# Nanobody changes against Ferrous iron transport protein A

The target was Ferrous iron transport protein A, from the PVC group.

Target sequence: MTTVHHSHQTHHPAPHHAGVPLTHTRPGQRIRVIAVDAGHALVARLCALGLTPGITAEVVAVGAGPVVLNVMGSRIVLGHGMADQVRVRLAPVASPAR

Starting nanobody, numbered sequentially: QVQLQESGGGLVQAGGSLRLSCAASGGTSSIKANGWFRQAPGKEREFVAASFLSSGSPYYADSVRGRFTISRDNAKNTVYLEMNSLKPEDTAVYYCAADRSAKFGIMVLDGFDFWGQGTQVTVSS

Here is the predicted structure of the unmutated complex.
Amino acid sequence: MTTVHHSHQTHHPAPHHAGVPLTHTRPGQRIRVIAVDAGHALVARLCALGLTPGITAEVVAVGAGPVVLNVMGSRIVLGHGMADQVRVRLAPVASPAR
Amino acid sequence: QVQLQESGGGLVQAGGSLRLSCAASGGTSSIKANGWFRQAPGKEREFVAASFLSSGSPYYADSVRGRFTISRDNAKNTVYLEMNSLKPEDTAVYYCAADRSAKFGIMVLDGFDFWGQGTQVTVSS
């Protein structure tokens, strides 16, 4: 969705199977980026840091504002507003018995 | 080139407070984020605190959250670290750092561009 209205309903067609905003993750979770709902410049920045769709990262911290990721050994801090624009899928959890 | 100079370090008793300052000069309009790091003898340098200039939302290491505060005076191109409730384990050389690649609310903690020389903080028990 490229146009945002100031709707009092705030309903948007969230992909029912496309994951969650990065801000809804917890430390220790592994995530895979599935979409970046943001402008071209943010997408280019994330790609330059190795956060392309399909790449797995670890959530290091989810603060009151920022989210911190470990991407291939680099710690990347995303401000809250930016982290909300990154949609991720939680990596499948291996069987607890394993 | 951006140049950073820390000051305000010293000796303080446990439970005490210090305020570190980091003055920046040279090309400072390119700075997008500031950070503080520290290195104790025999240990790797570790992250302490960082803040975006644009959003002002700071991020702290767990070991200092609630005790340390990062802030900035843009008119003076100076970043501060207020350290309260100091503990002996806070003893370290503290480094100021600045980053110009932290765009769009994204910064890389392992890739800050500019570093100060460091200032010693010693907390006695």

Every structure and binding outcome here was predicted by computation, not measured.

## Trial 1: Y to Q at position 59, L to A at position 109

With Y to Q at position 59 (CDR2) and L to A at position 109 (CDR3), the modelled interface deteriorated sharply. Y59 had packed against target A61, P66 and V68. L109 had rested on target R75 and V77, hydrogen bonding backbone to backbone with R75. The variant had no reliable pose, plausibly through lost nonpolar surface at either site, and was dropped.

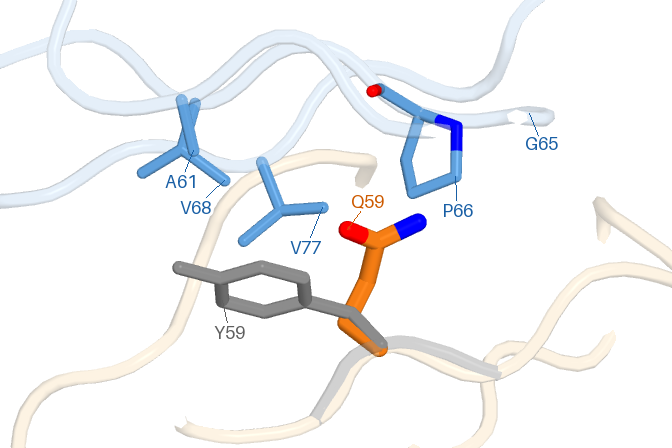
Y to Q at position 59, overlaid on the parent pose near target A61, P66 and V68 (old side chain gray, new orange, target blue). In every panel, a dashed line is a polar contact in that particular model; only those that persist from model to model count as bonds in the text.

## Trial 2: M to Y at position 107

The modelled interface deteriorated after M to Y at position 107 in CDR3. M107 had made both packing and backbone contact with target V77, whereas Y107 could not be placed confidently. The contacts did not reveal why, and the starting design remained the parent sequence.

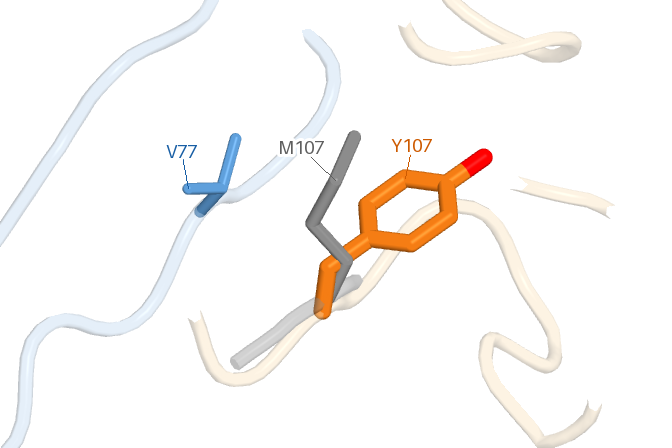
M to Y at position 107, beside target V77.

## Trial 3: G to E at position 105

Changing G to E at position 105 in CDR3 improved the modelled interface. The backbone hydrogen bond to target G79 survived, and neighbouring I106 gained a backbone hydrogen bond to target R45. Glutamate formed no salt bridge, so replacing flexible glycine may simply have steadied the loop. This became the parent sequence.

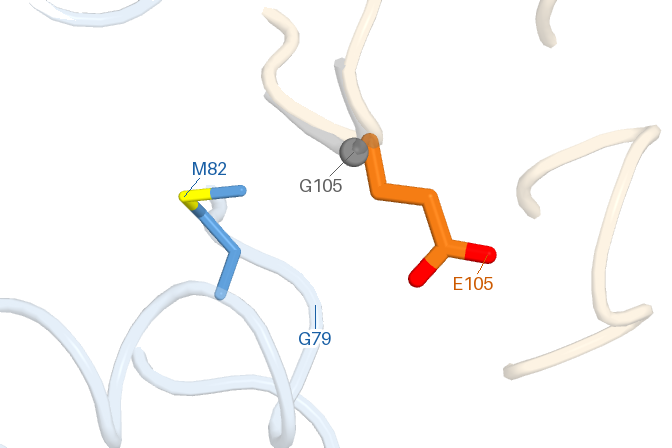
G to E at position 105, near target G79 and M82.

## Trial 4: Y to N at position 59

Y to N at position 59 made the modelled interface deteriorate severely and was discarded. The tyrosine had lain against target A61 and V68, but asparagine gave no dependable pose. A short polar amide was probably a poor cover for this nonpolar strand surface.

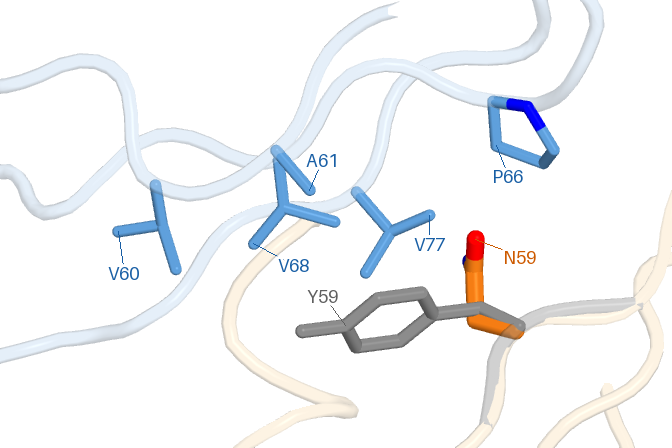
Y to N at position 59, overlaid on the parent pose near target A61 and V68.

## Trial 5: F to Y at position 52, E to Y at position 105

When F to Y at position 52 (CDR2) accompanied E to Y at position 105, the modelled interface deteriorated greatly, and neither was kept. F52 had packed on target V77, L78 and G79, while E105 had bonded to the G79 backbone. The pose became uncertain. An added hydroxyl or a bulky new ring might have crowded this shared site.

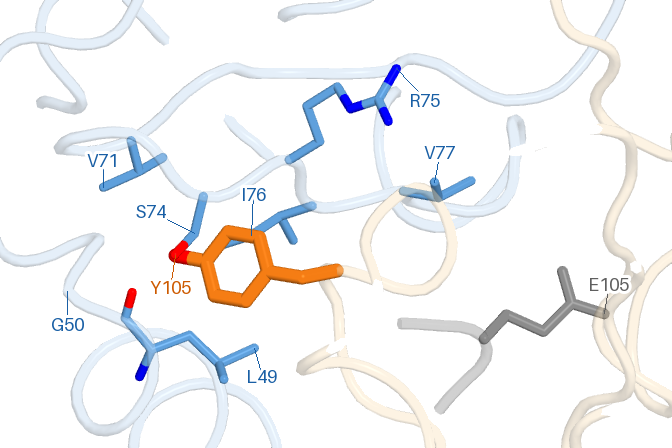
E to Y at position 105, overlaid on the parent pose, with target L49 and S74 to V77.

## Trial 6: S to L at position 101

S to L at position 101 in CDR3 left the modelled interface about level and was not adopted. Serine had made a backbone hydrogen bond with target R45, which leucine only grazed. The bond from I106 to that arginine also vanished, suggesting that neither was essential.

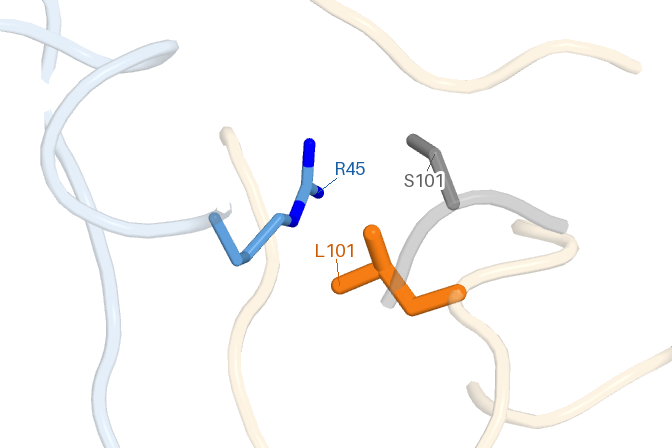
S to L at position 101, beside target R45.

## Trial 7: D to W at position 110

A steep deterioration of the modelled interface followed D to W at position 110 in CDR3, so aspartate stayed. It only brushed target G73, S74 and R75 in the parent sequence, though it had formed a salt bridge with R75 in the starting design. Tryptophan yielded no trustworthy pose, perhaps because it added bulk and removed a complementary charge.

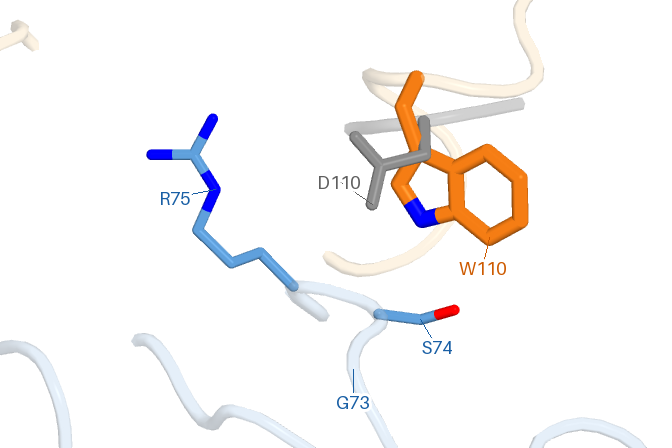
D to W at position 110, overlaid on the parent pose near target G73, S74 and R75.

## Trial 8: F to L at position 52

With F to L at position 52, the modelled interface deteriorated drastically, and the change was rejected. The ring had covered target V77, L78 and G79, whereas leucine left the pose unresolved. Since both are hydrophobic, phenylalanine's size and flat shape probably mattered.

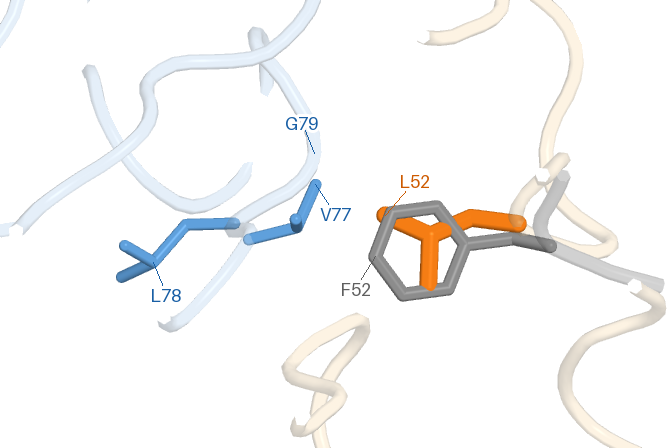
F to L at position 52, near target V77, L78 and G79.

## Trial 9: S to A at position 101

The modelled interface held roughly steady with S to A at position 101. Alanine retained the backbone hydrogen bond to target R45, although I106 lost its own and F52 slipped off target L78. The serine hydroxyl appeared dispensable, but the parent sequence stood.

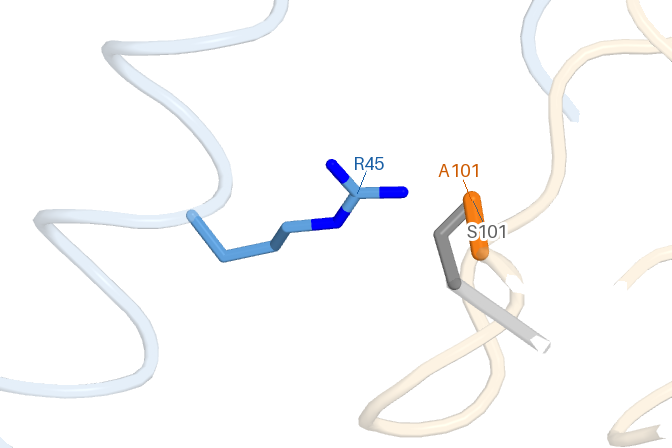
S to A at position 101, beside target R45.

## Trial 10: S to M at position 57

S to M at position 57 in CDR2 made little difference to the modelled interface and was not retained. Serine had packed on target P66, and the longer methionine also reached target G65 and G79. F52 meanwhile lost target L78, possibly offsetting the wider contact.

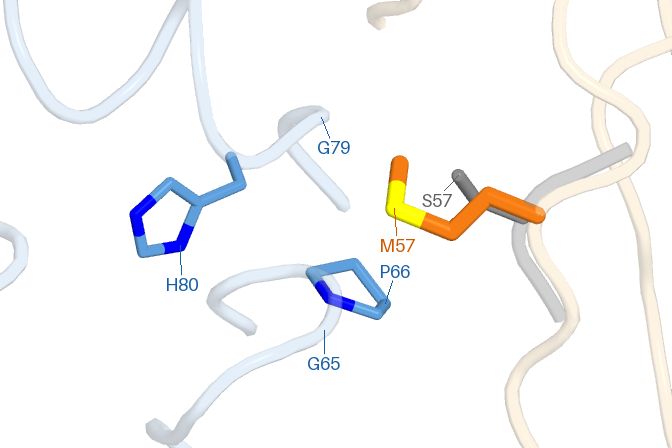
S to M at position 57, near target G65, P66 and G79.

## Trial 11: K to P at position 103, M to Y at position 107

Together, K to P at position 103 and M to Y at position 107, both in CDR3, improved the modelled interface. Lysine had scarcely reached target R45, whereas proline packed against it and made a backbone hydrogen bond. Y107 kept the backbone bond to target V77, without methionine's packing. D110 regained its salt bridge to target R75, while S101 and E105 lost their backbone bonds and F52 left target L78.

Proline may have stiffened the loop and relieved repulsion from R45. Tyrosine had been unfavorable in trial 2, before E105 or P103 was present, so its effect may have depended on context. Both changes entered the parent sequence.

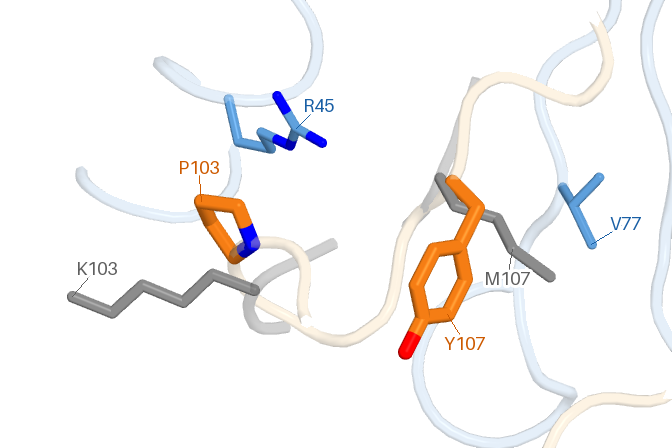
K to P at position 103 and M to Y at position 107, with target R45 and V77.

## Trial 12: L to V at position 53

The modelled interface improved with L to V at position 53 in CDR2, which was carried forward. Neither residue touched the target consistently. However, F52 shifted from target P66 onto L78 and G79, E105 recovered its bond to target G79, and Y59 lost target A61 and P66. The smaller, beta-branched valine may have acted indirectly by reseating CDR2.

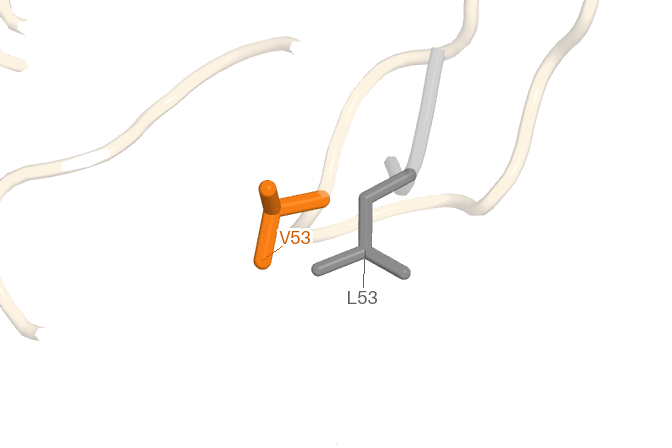
L to V at position 53, with no target residue close enough to draw.

## Trial 13: Y to R at position 59

After Y to R at position 59, the modelled interface deteriorated heavily, so tyrosine remained. It had still packed on target V68, while arginine produced no convincing pose. A flexible, charged side chain presumably suited this nonpolar patch poorly.

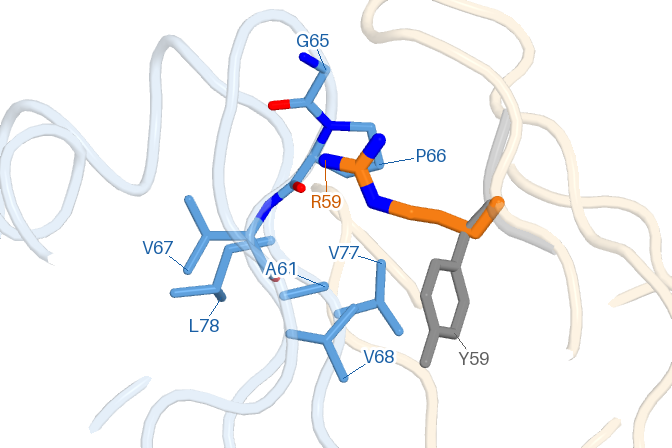
Y to R at position 59, overlaid on the parent pose near target P66 and V68.

## Trial 14: K to Y at position 32, S to T at position 57

Pairing K to Y at position 32 (CDR1) with S to T at position 57 improved the modelled interface. Position 32 had no stable target contact before or after. Serine had skimmed target G65 and P66, and threonine packed against both, plausibly through its extra methyl group. Y59 also regained target P66, and V108 packed on target L49. Neither change could be credited alone, and both joined the parent sequence.

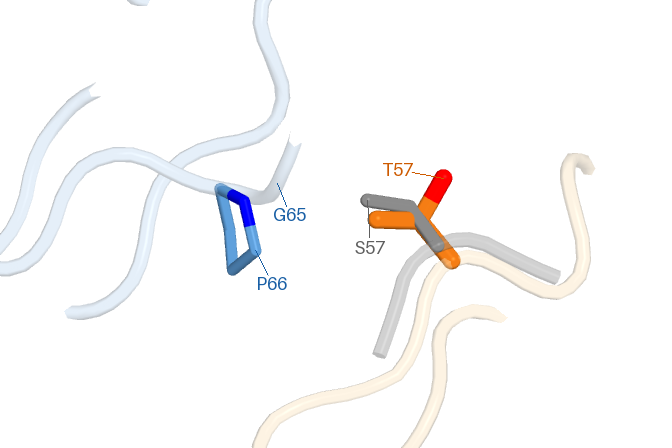
S to T at position 57, beside target G65 and P66.

## Trial 15: Y to L at position 59, I to V at position 106

Y to L at position 59 with I to V at position 106 (CDR3) caused the modelled interface to deteriorate sharply. L59 kept tyrosine's contacts with target P66 and V68 and added V77. Isoleucine had packed on target L46, L78 and M82, but the shorter valine kept only L46, adding packing and a backbone bond with target R45.

Elsewhere, F52 lost target L78 and G79, and T57 lost P66. Gains from S101, V108 and D110 to target R45, I76 and R75, respectively, did not compensate. Looser hydrophobic packing may have been responsible, though the changes were not separated. Both were dropped.

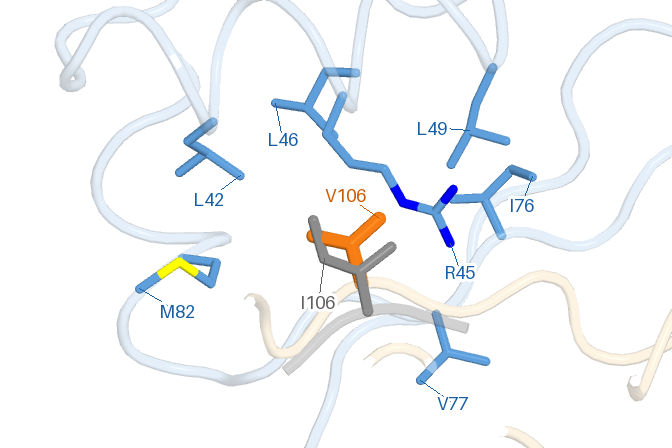
I to V at position 106, near target R45, L46 and M82.

## Trial 16: Y to K at position 107

The modelled interface deteriorated severely with Y to K at position 107, which was not kept. Tyrosine had packed on target V77 and bonded to its backbone, while lysine gave no secure pose. A positive charge was probably unwelcome against the nonpolar valine.

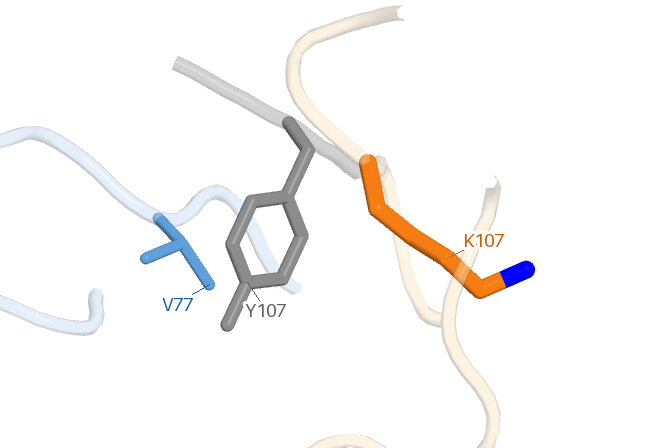
Y to K at position 107, beside target V77.

## Trial 17: T to N at position 57, Y to R at position 59

Combining T to N at position 57 with Y to R at position 59 made the modelled interface deteriorate greatly. Threonine had packed on target G65 and P66, and tyrosine on P66 and V68. No credible pose emerged, and the parent sequence stood. Arginine alone had already done similar damage, so asparagine's effect remained unknown.

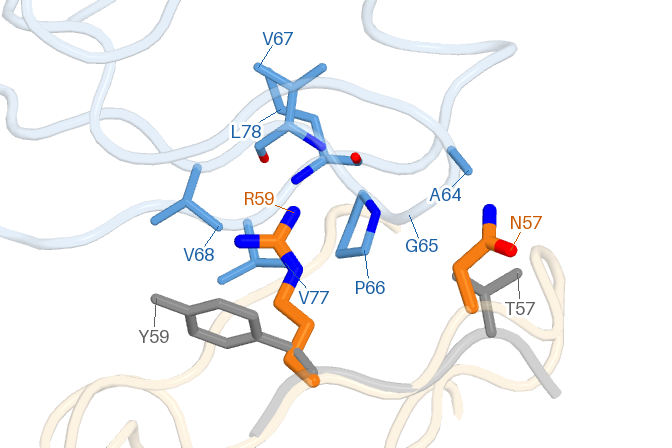
T to N at position 57 and Y to R at position 59, overlaid on the parent pose near target G65, P66 and V68.

## The final design and what the target favored

The best design came from trial 14 and carried Y32, V53, T57, P103, E105 and Y107. Its modelled interface was confidently placed and greatly improved over the start.

Final sequence: QVQLQESGGGLVQAGGSLRLSCAASGGTSSIYANGWFRQAPGKEREFVAASFVSSGTPYYADSVRGRFTISRDNAKNTVYLEMNSLKPEDTAVYYCAADRSAPFEIYVLDGFDFWGQGTQVTVSS

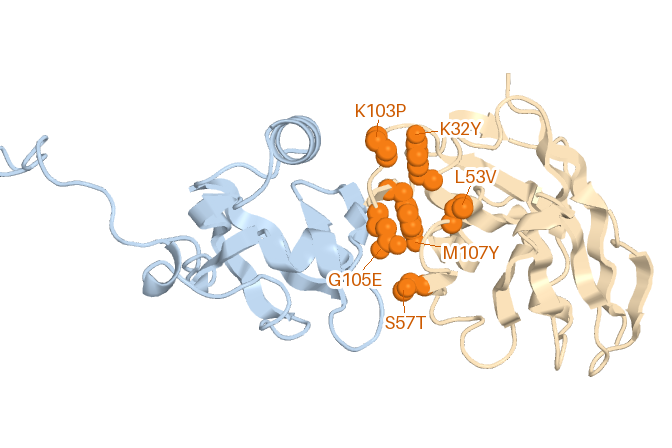
The final complex, with the target pale blue, the binder pale orange and changed side chains as orange spheres.

The predictions favored a CDR3 running along the target's strand and adjoining loop, with binder E105, Y107 and L109 bonding backbone to backbone with target G79, V77 and R75. Hydrophobic side chains covered the helical face: F104 on target A41, L42, R45 and M82, I106 on L46, L78 and M82, and V108 on L49. F104 and V108 were never varied.

In CDR2, the predictions favored phenylalanine at 52 over target V77 to G79, and tyrosine at 59 over target P66 and V68. Threonine at 57 and proline at 103 looked useful, though each arrived with another change. Valine at 53 helped without steady contact, and position 101 tolerated alanine or leucine.

They argued against polar or charged replacements at 59, leucine at 52, lysine at 107 and tryptophan in place of D110 beside target R75. Shortening I106 or L109 also looked risky, but neither was tested alone.